Shaping a nanobody against Thioalkalivibrio SufE

The target is SufE from Thioalkalivibrio, a protein associated with Fe-S metabolism: MNVQELMEAFEMLPDWEDRYKLIEDLGRHLPNLPEDQLTEDNRIKDCNTRAWLIAHLNDENPPKLVFEADAETATVRGLMALMLLPFRGKTPEEVLATDPDDLFGPMGLESALSPTRRAGMEALLFRVRELAVEHAATA

The starting binder is a nanobody of 116 residues: QLQLVESGGGLVQAGGSLRLSCTASGSSNVMGWFRQGPGKEREFVAVIFVRTGYAYYVDSVKGRFTISRDNAKNTLYLQMNSLKSEDTAVYYCAAYSPDDSRTMYWGKGTRVTVSS

Structure prediction before any mutation:
């Protein structure tokens, strides 16, 4: 199961309780970051669950920004993977121009998140944009 | 346009077994079974991720129902064991196709009646 297939399955699962079970399962099957990447510098600040995000430019032309994430819980790992979907295959400039609510707004994701998870996902998005700015400056 | 045709419904005694089939006219990434009992809204039963074979079930059927797929025959199955009267419903096959405007397709359903 990958993130795109998960999104397709959501069309069959109207209940967020069932959707969360699939998100948790996605998170269990995602690779962990190497231990040496689980650093304070890579931590997402203002997230109640310990979570990490790193990024690098790939070798495409123009280079695309590739995000890798980890978290202490499978549910947060799955949520992060889902939240990163709108930014996939994009240059740093395209990432900065992307509004994830174009995808997740119609699904009602914001209202399905607890206040703690909503704050954590907002912190994730802030970190995504910070990393995109940093990599745009290295061009 | 994806066509889905269910079969295998019928009358079965409680505790018995029944296997439903759904033949699809094309490929899809995600397929599932739904059911609608008398006086109830249609409800989710099971979904299968075609590429990996990963399956997810509603709690009420876990351990009793198995969703599977024969890729060569383009056919989805629902094996229903230990049937209960509350399993009485019209069962619908569903598929989601990203190639066709991201449309969910439904079969016409097959009736399952579980008698005591």
């Amino acid at each position: 199961m990958n993130v795109q297939e998960l999104m397709e399955a959501f069309e069959m699962l109207p209940d967020w309780e069932d959707r969360y079970k699939l998100i948790e399962d996605l998170g269990r099957h995602l690779p962990n970051l190497p231990e040496d990447q689980l650093t304070e510098d890579n931590r997402i600040k203002d997230c109640n669950t310990r979570a990490w995000l790193i990024a690098h430019l790939n070798d495409e032309n123009p280079p695309k920004l590739v995000f890798e994430a980890d978290a202490e819980t499978a549910t947060v790992r799955g949520l992060m993977a889902l939240m990163l979907l709108p930014f996939r295959g994009k240059t740093p400039e395209e990432v900065l121009a992307t509004d994830p609510d174009d995808l997740f707004g119609p699904m009602g994701l914001e209202s399905a998140l607890s206040p703690t998870r909503r704050a954590g996902m907002e912190a994730l998005l802030f970190r995504v944009r910070e990393l995109a700015v940093e990599h745009a400056a290295t061009a | 346009q994806l066509q889905l045709v269910e079969s295998g419904g019928g009358l079965v005694q409680a505790g018995g077994s029944l296997r439903l089939s759904c033949t699809a006219s094309g490929s899809s990434n995600v397929m599932g079974w739904f059911r609608q009992g008398p006086g109830k809204e249609r409800e989710f039963v099971a979904v299968i991720f075609v590429r990996t074979g990963y399956a997810y079930y509603v709690d009420s059927v876990k351990g009793r129902f198995t969703i599977s797929r024969d890729n060569a025959k383009n056919t989805l199955y629902l094996q229903m064991n230990s049937l209960k009267s509350e399993d009485t419903a019209v069962y619908y096959c569903a598929a989601y196709s990203p190639d066709d405007s991201r449309t969910m397709y439904w079969g016409k359903g097959t009736r399952v009646t579980v008698s005591s």

The site is a mostly helical surface near the target's N-terminus, where hydrophobic M1, L6, A9, M12, L13, L22 and L26 lie among acidic E5, E8, E11, D18 and D25. N2, Q4, K21 and H29 complete it. Numbering is sequential along each chain and follows no antibody scheme.

Each candidate makes one or two swaps in the incumbent, the best binder so far, usually in or near its loops CDR1, CDR2 and CDR3. All structures and binding effects here are computed, and only experiments could confirm them.

Is a candidate with Y96T at least as good as the incumbent? Yes, it is predicted to match it. In CDR3, Y96 rests against the target's E8 and E11. Threonine gives up E11 but hydrogen-bonds to E8, which binder S101 now also touches. These changes may offset each other, and the starting design stays.

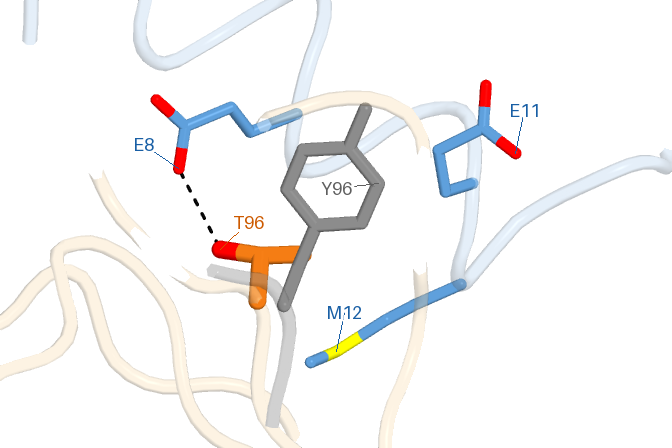
Y96T beside target E8, E11 and M12, with the old side chain gray, the new one orange and target residues blue. In every panel, a dashed line is a polar contact in that particular model; the text counts only contacts that most of the models share.

What happens to binding with Y54P? Predicted binding gets much weaker. In CDR2, Y54 lies against the target's M1 and D25 and hydrogen-bonds to D25, whereas proline makes no lasting contact. Binder N29 also loses its hydrogen bond to target E8. Removing the aromatic ring probably hurts, and proline may distort the loop.

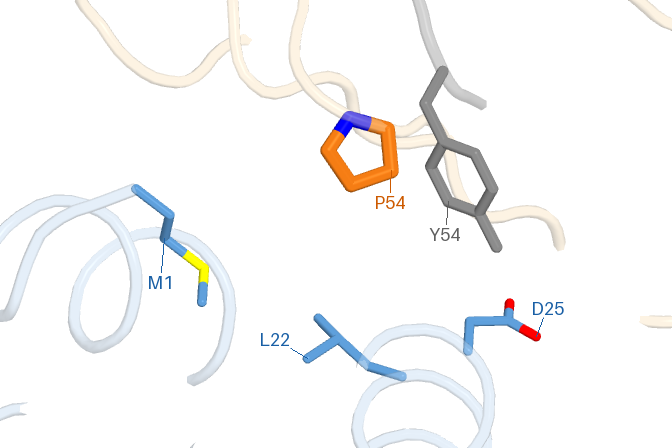
Y54P with target M1, L22 and D25.

In the model, do M31W and F49W together tighten or loosen the complex? They loosen it. Position 31, at the end of CDR1, only grazes target M12 with either side chain. In CDR2, W49 keeps the target's M1, E5 and A9 and adds a hydrogen bond to the E5 backbone, but loses L6. Binder Y54 also stops packing against target D25. Extra bulk may be the trouble, though neither swap can be singled out.

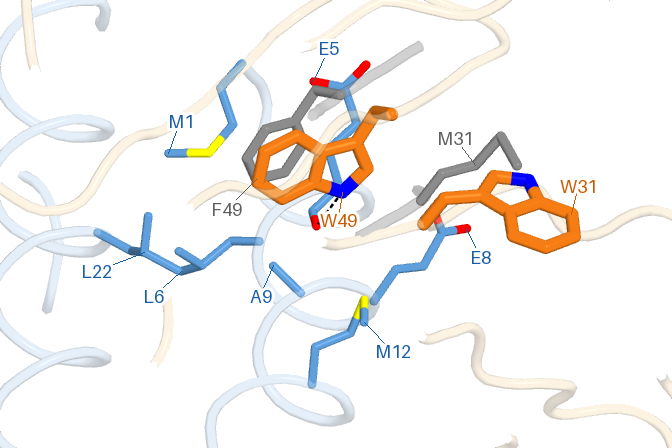
F49W and M31W with target M1, E5, L6, E8, A9, M12 and L22.

Does a candidate with Y54F and S101P measure up to the incumbent? Yes, and it surpasses it in predicted binding. Without its hydroxyl, residue 54 gives up the hydrogen bond to target D25, leaves M1 and settles against L22, D25, L26 and H29. In CDR3, P101 meets target Q4, where serine had no stable contact. Binder K62 gains a salt bridge to target D25 and binder Y96 reaches target M12, while the bond from binder N29 to target E8 goes. The leucines plausibly suit a nonpolar ring, but the credit belongs to the pair, and both swaps carry forward.

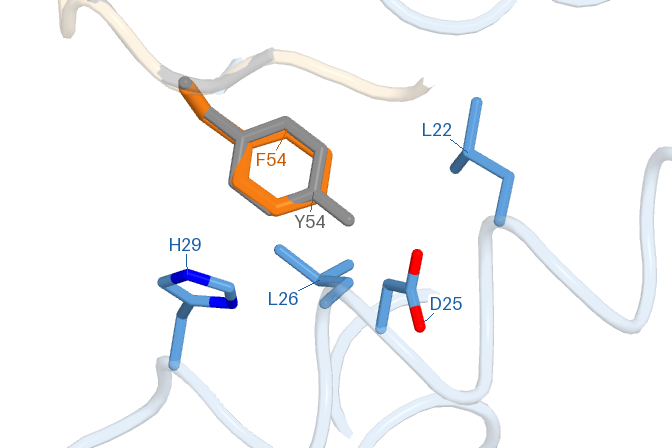
Y54F with target L22, D25, L26 and H29, the old binder laid onto the new pose.

How does binding respond to Y96P? It is roughly unchanged in the model. Proline keeps the target's E8 and M12 but drops E11. Binder N29 and the V30 backbone gain hydrogen bonds to target E8, while binder F54 leaves target L22. An aromatic ring seems dispensable at 96, but the incumbent stays.

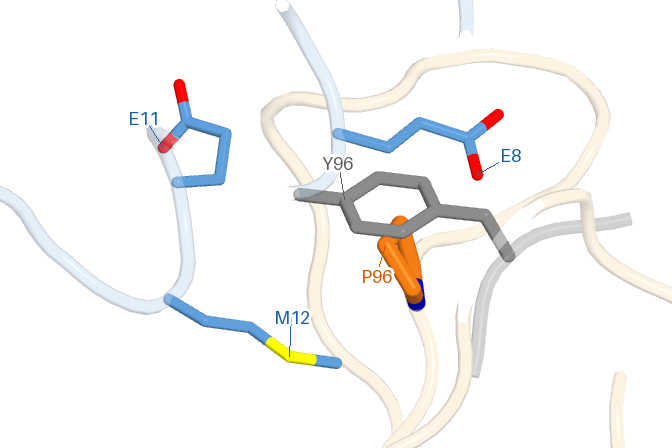
Y96P with target E8, E11 and M12.

Does F54P tighten or loosen the modelled complex? It loosens it greatly. Proline loses the ring's whole footing on the target's L22, D25, L26 and H29. Binder Y56 also slips off target L13 and K21, and binder K62 loses its salt bridge, suggesting that the disturbance spreads beyond CDR2.

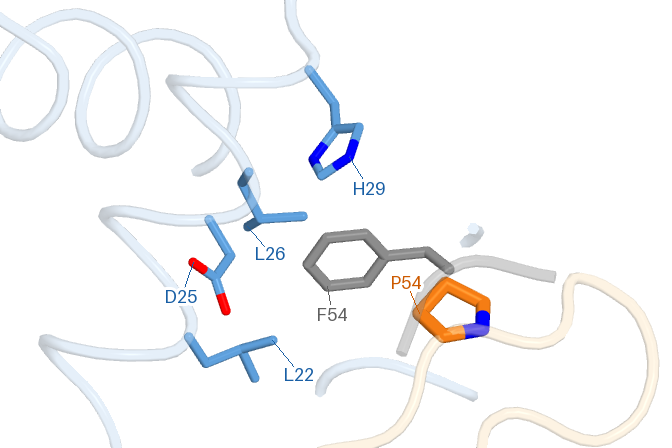
F54P with target L22, D25, L26 and H29.

Can a candidate with N29K and M104Y equal the incumbent? No, it is predicted to fall far short. In CDR1, lysine turns a glancing approach into packing against the target's Q4 and E5, with a hydrogen bond to Q4. In CDR3, Y104 keeps target M12 but loses E11, and binder Y96 comes off M12. Poorer packing there may outweigh the new bond, although either swap could be responsible.

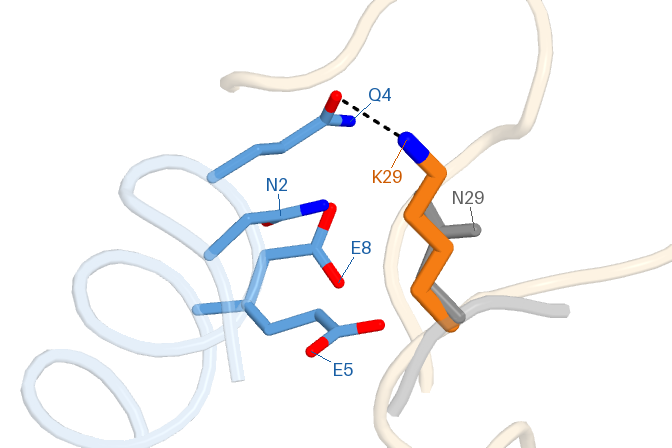
N29K with target N2, Q4, E5 and E8.

What does F49E do to binding? It weakens predicted binding sharply. F49 covers the target's M1, E5 and A9. Glutamate loses A9 and brings a negative charge close to E5, so repulsion and lost hydrophobic contact are both likely costs.

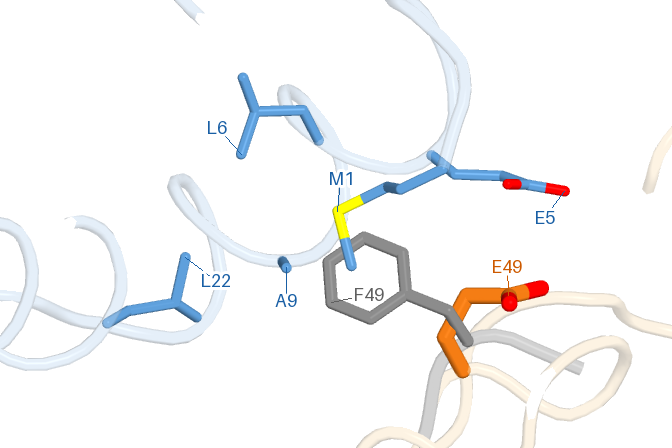
F49E with target M1, E5, L6, A9 and L22.

Is the computed complex tighter or looser with Y56N? It is looser. Just past CDR2, Y56 spans the target's L13, K21, L22 and D25. Asparagine hydrogen-bonds to D25 but packs only against L22, and binder M104 loses target E11. The new bond apparently cannot replace the broad face of a ring.

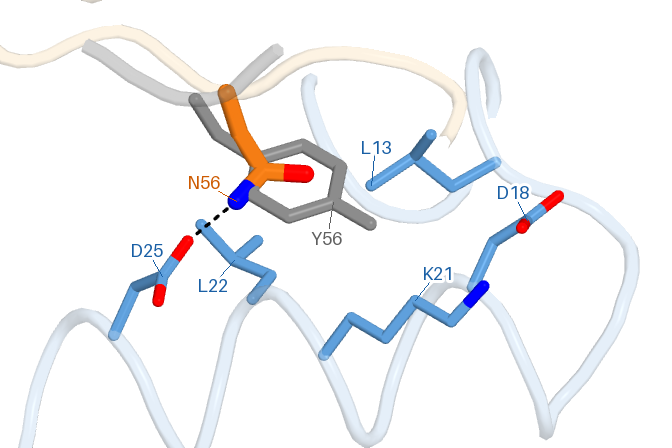
Y56N with target L13, D18, K21, L22 and D25.

Do F49Y and Y56F together clear the bar set by the incumbent? No, predicted binding falls far below it. F56 touches the same target residues as tyrosine, while Y49 keeps the target's M1 and A9 but loses E5. Binder V30 and M104 lose target A9 and E11, respectively. A hydroxyl may fit poorly at 49 or be useful at 56; the contacts do not fully explain so large a drop.

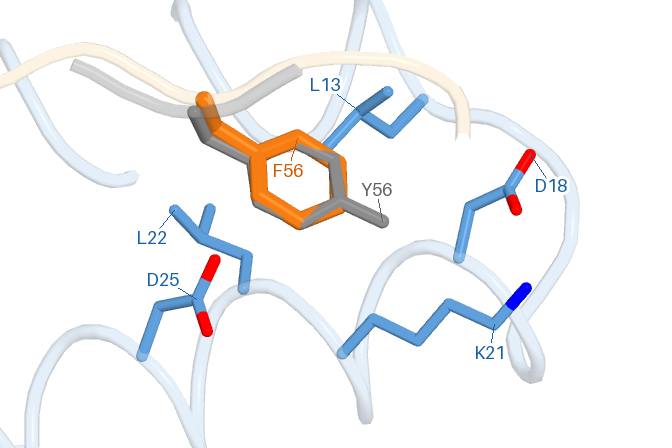
Y56F with target L13, D18, K21, L22 and D25.

What happens if we go with T52D? Predicted binding improves. In CDR2, threonine only brushes target M1, whereas aspartate packs against it and hydrogen-bonds to its backbone. Binder F54 also reaches M1, and target M12 trades contact with binder V30 for framework residue F44. Holding the target's N-terminus seems to outweigh placing a like charge near its E5. This candidate becomes the incumbent.

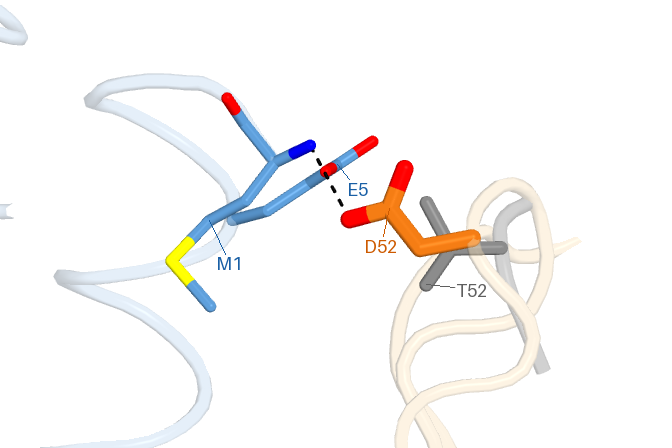
T52D with target M1 and E5.

In the model, do R51Q and F54Y tighten or loosen the complex? They loosen it considerably. In CDR2, R51 forms a salt bridge with target E5, which glutamine hardly reaches. Y54 keeps the ring's contacts and adds hydrogen bonds to target D25 and the L26 backbone. The lost salt bridge is a plausible cause, but the paired swaps leave that unproven.

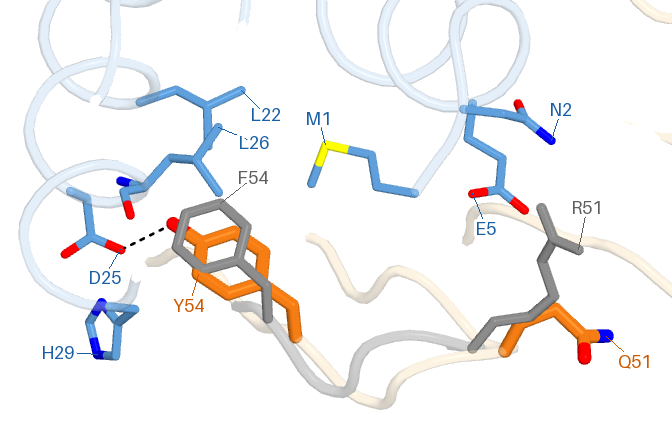
F54Y and R51Q with target M1, N2, E5, L22, D25, L26 and H29.

Is a candidate with G32L as good as the incumbent? No, it is predicted to be far worse. This framework glycine just after CDR1 skims target M12, and with leucine the model cannot place the binder reliably. A side chain here may take up room that M12 needs.

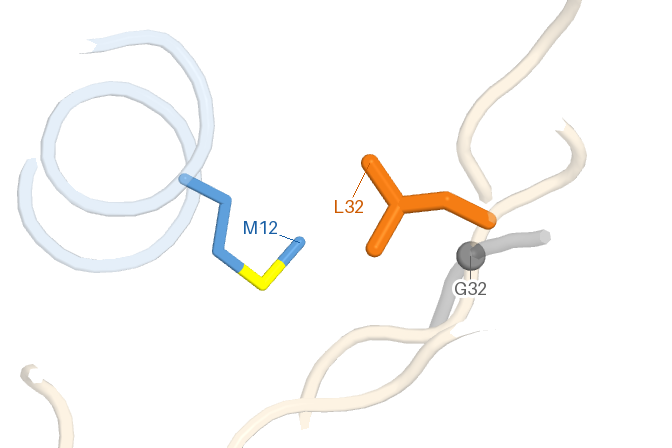
G32L with target M12.

What becomes of binding with S97D and M104I? Very little changes in the prediction. Both sit in CDR3, where residue 97 makes no consistent target contact in either form. Isoleucine at 104 loses target E11 but keeps M12, perhaps the more useful partner for a hydrophobic side chain. Neither swap is kept.

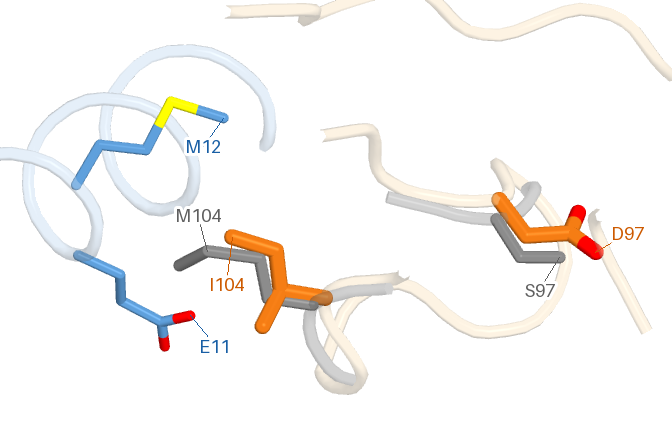
M104I and S97D with target E11 and M12.

Do Y56E and P101Q make the modelled complex tighter or looser? They make it much looser. E56 retains the target's K21 and L22 but loses L13 and sets a negative charge near D25. Q101 lets go of target Q4, and binder F44 and F54 lose target M12 and L22, respectively. Repulsion and thinner packing probably both matter, though each swap's share is unknown.

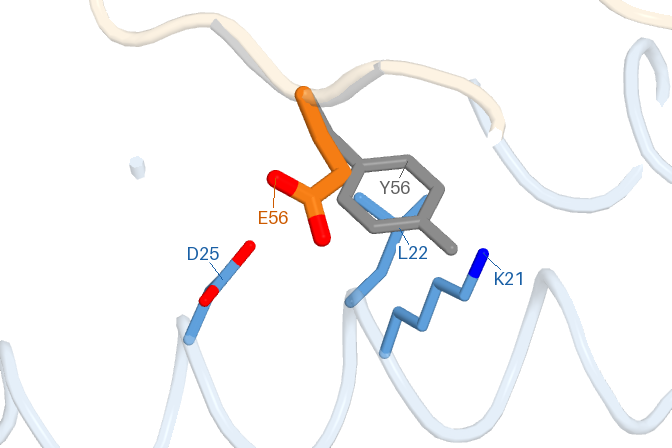
Y56E with target K21, L22 and D25, the old binder laid onto the new pose.

Does a candidate with D99A and P101I reach the incumbent's level? Yes, it is about equal in predicted binding. Residue 99 in CDR3 has no steady hold on the target either way, and isoleucine touches target Q4 as proline does. Both positions appear tolerant, and the incumbent stays.

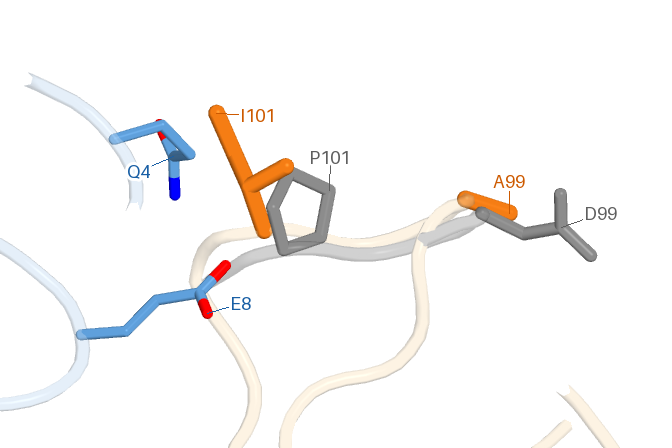
P101I and D99A with target Q4 and E8.

How does binding fare with F49E and D52N? It is predicted to get much weaker. The swaps alter both the ring over the target's M1, E5 and A9 and the aspartate bonded to the M1 backbone. No trustworthy arrangement emerges, so new contacts cannot be read. F49E is damaging alone and may be enough to explain this.

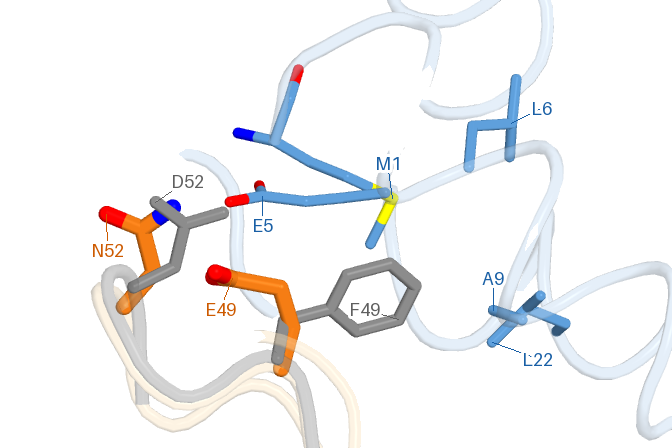
F49E and D52N with target M1, E5, L6, A9 and L22.

Does V30R tighten or loosen the computed complex? It loosens it severely. In CDR1, V30 nestles against the target's E5, E8 and A9, and with arginine the model finds no convincing fit. Despite the nearby acids, the space is probably too confined for a long, charged side chain.

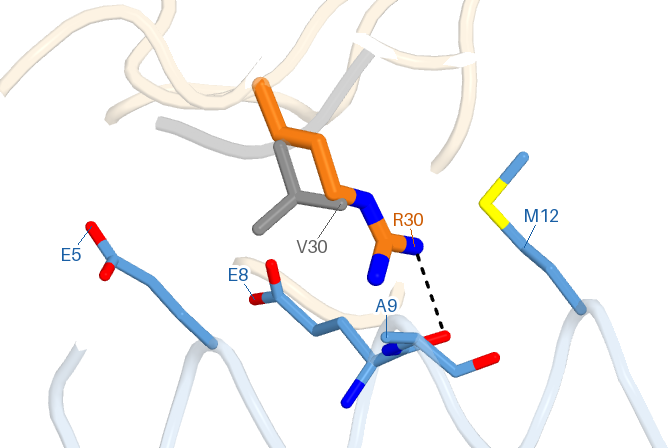
V30R with target E5, E8, A9 and M12.

The best design overall carries T52D, Y54F and S101P. It has a confidently modelled interface and is predicted to bind far better than the start: QLQLVESGGGLVQAGGSLRLSCTASGSSNVMGWFRQGPGKEREFVAVIFVRDGFAYYVDSVKGRFTISRDNAKNTLYLQMNSLKSEDTAVYYCAAYSPDDPRTMYWGKGTRVTVSS

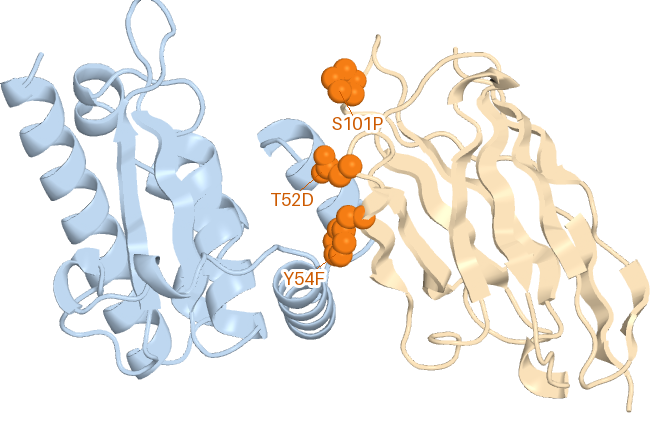
The final complex, with the target pale blue, the binder pale orange and side chains that differ from the start as orange spheres.

So what does this target want from a binder? The predictions favor aromatic packing in and beside CDR2: phenylalanine at 49 over the target's M1, E5 and A9, phenylalanine at 54 against its L22, L26 and H29, and tyrosine at 56 across its L13, K21 and L22. Binder F34, F44, V47, Y96 and M104 surround target M12. Around this hydrophobic core, the favored design bonds aspartate at 52 to the target's M1 backbone, and pairs binder R51, D59 and K62 with target E5, K21 and D25, respectively.

The predictions also favor keeping valine at 30 and glycine at 32, while CDR3 is more forgiving, accepting smaller residues at 96 and isoleucine at 101 or 104. They argue against proline at 54, an acid at 49 and a short polar residue at 56. Less certainly, since the evidence comes from paired swaps, they discourage larger rings at 49, an acid at 56 and losing the arginine at 51. Extra hydrogen bonds bring no predicted gain here when core packing or a salt bridge is lost with nothing to replace it.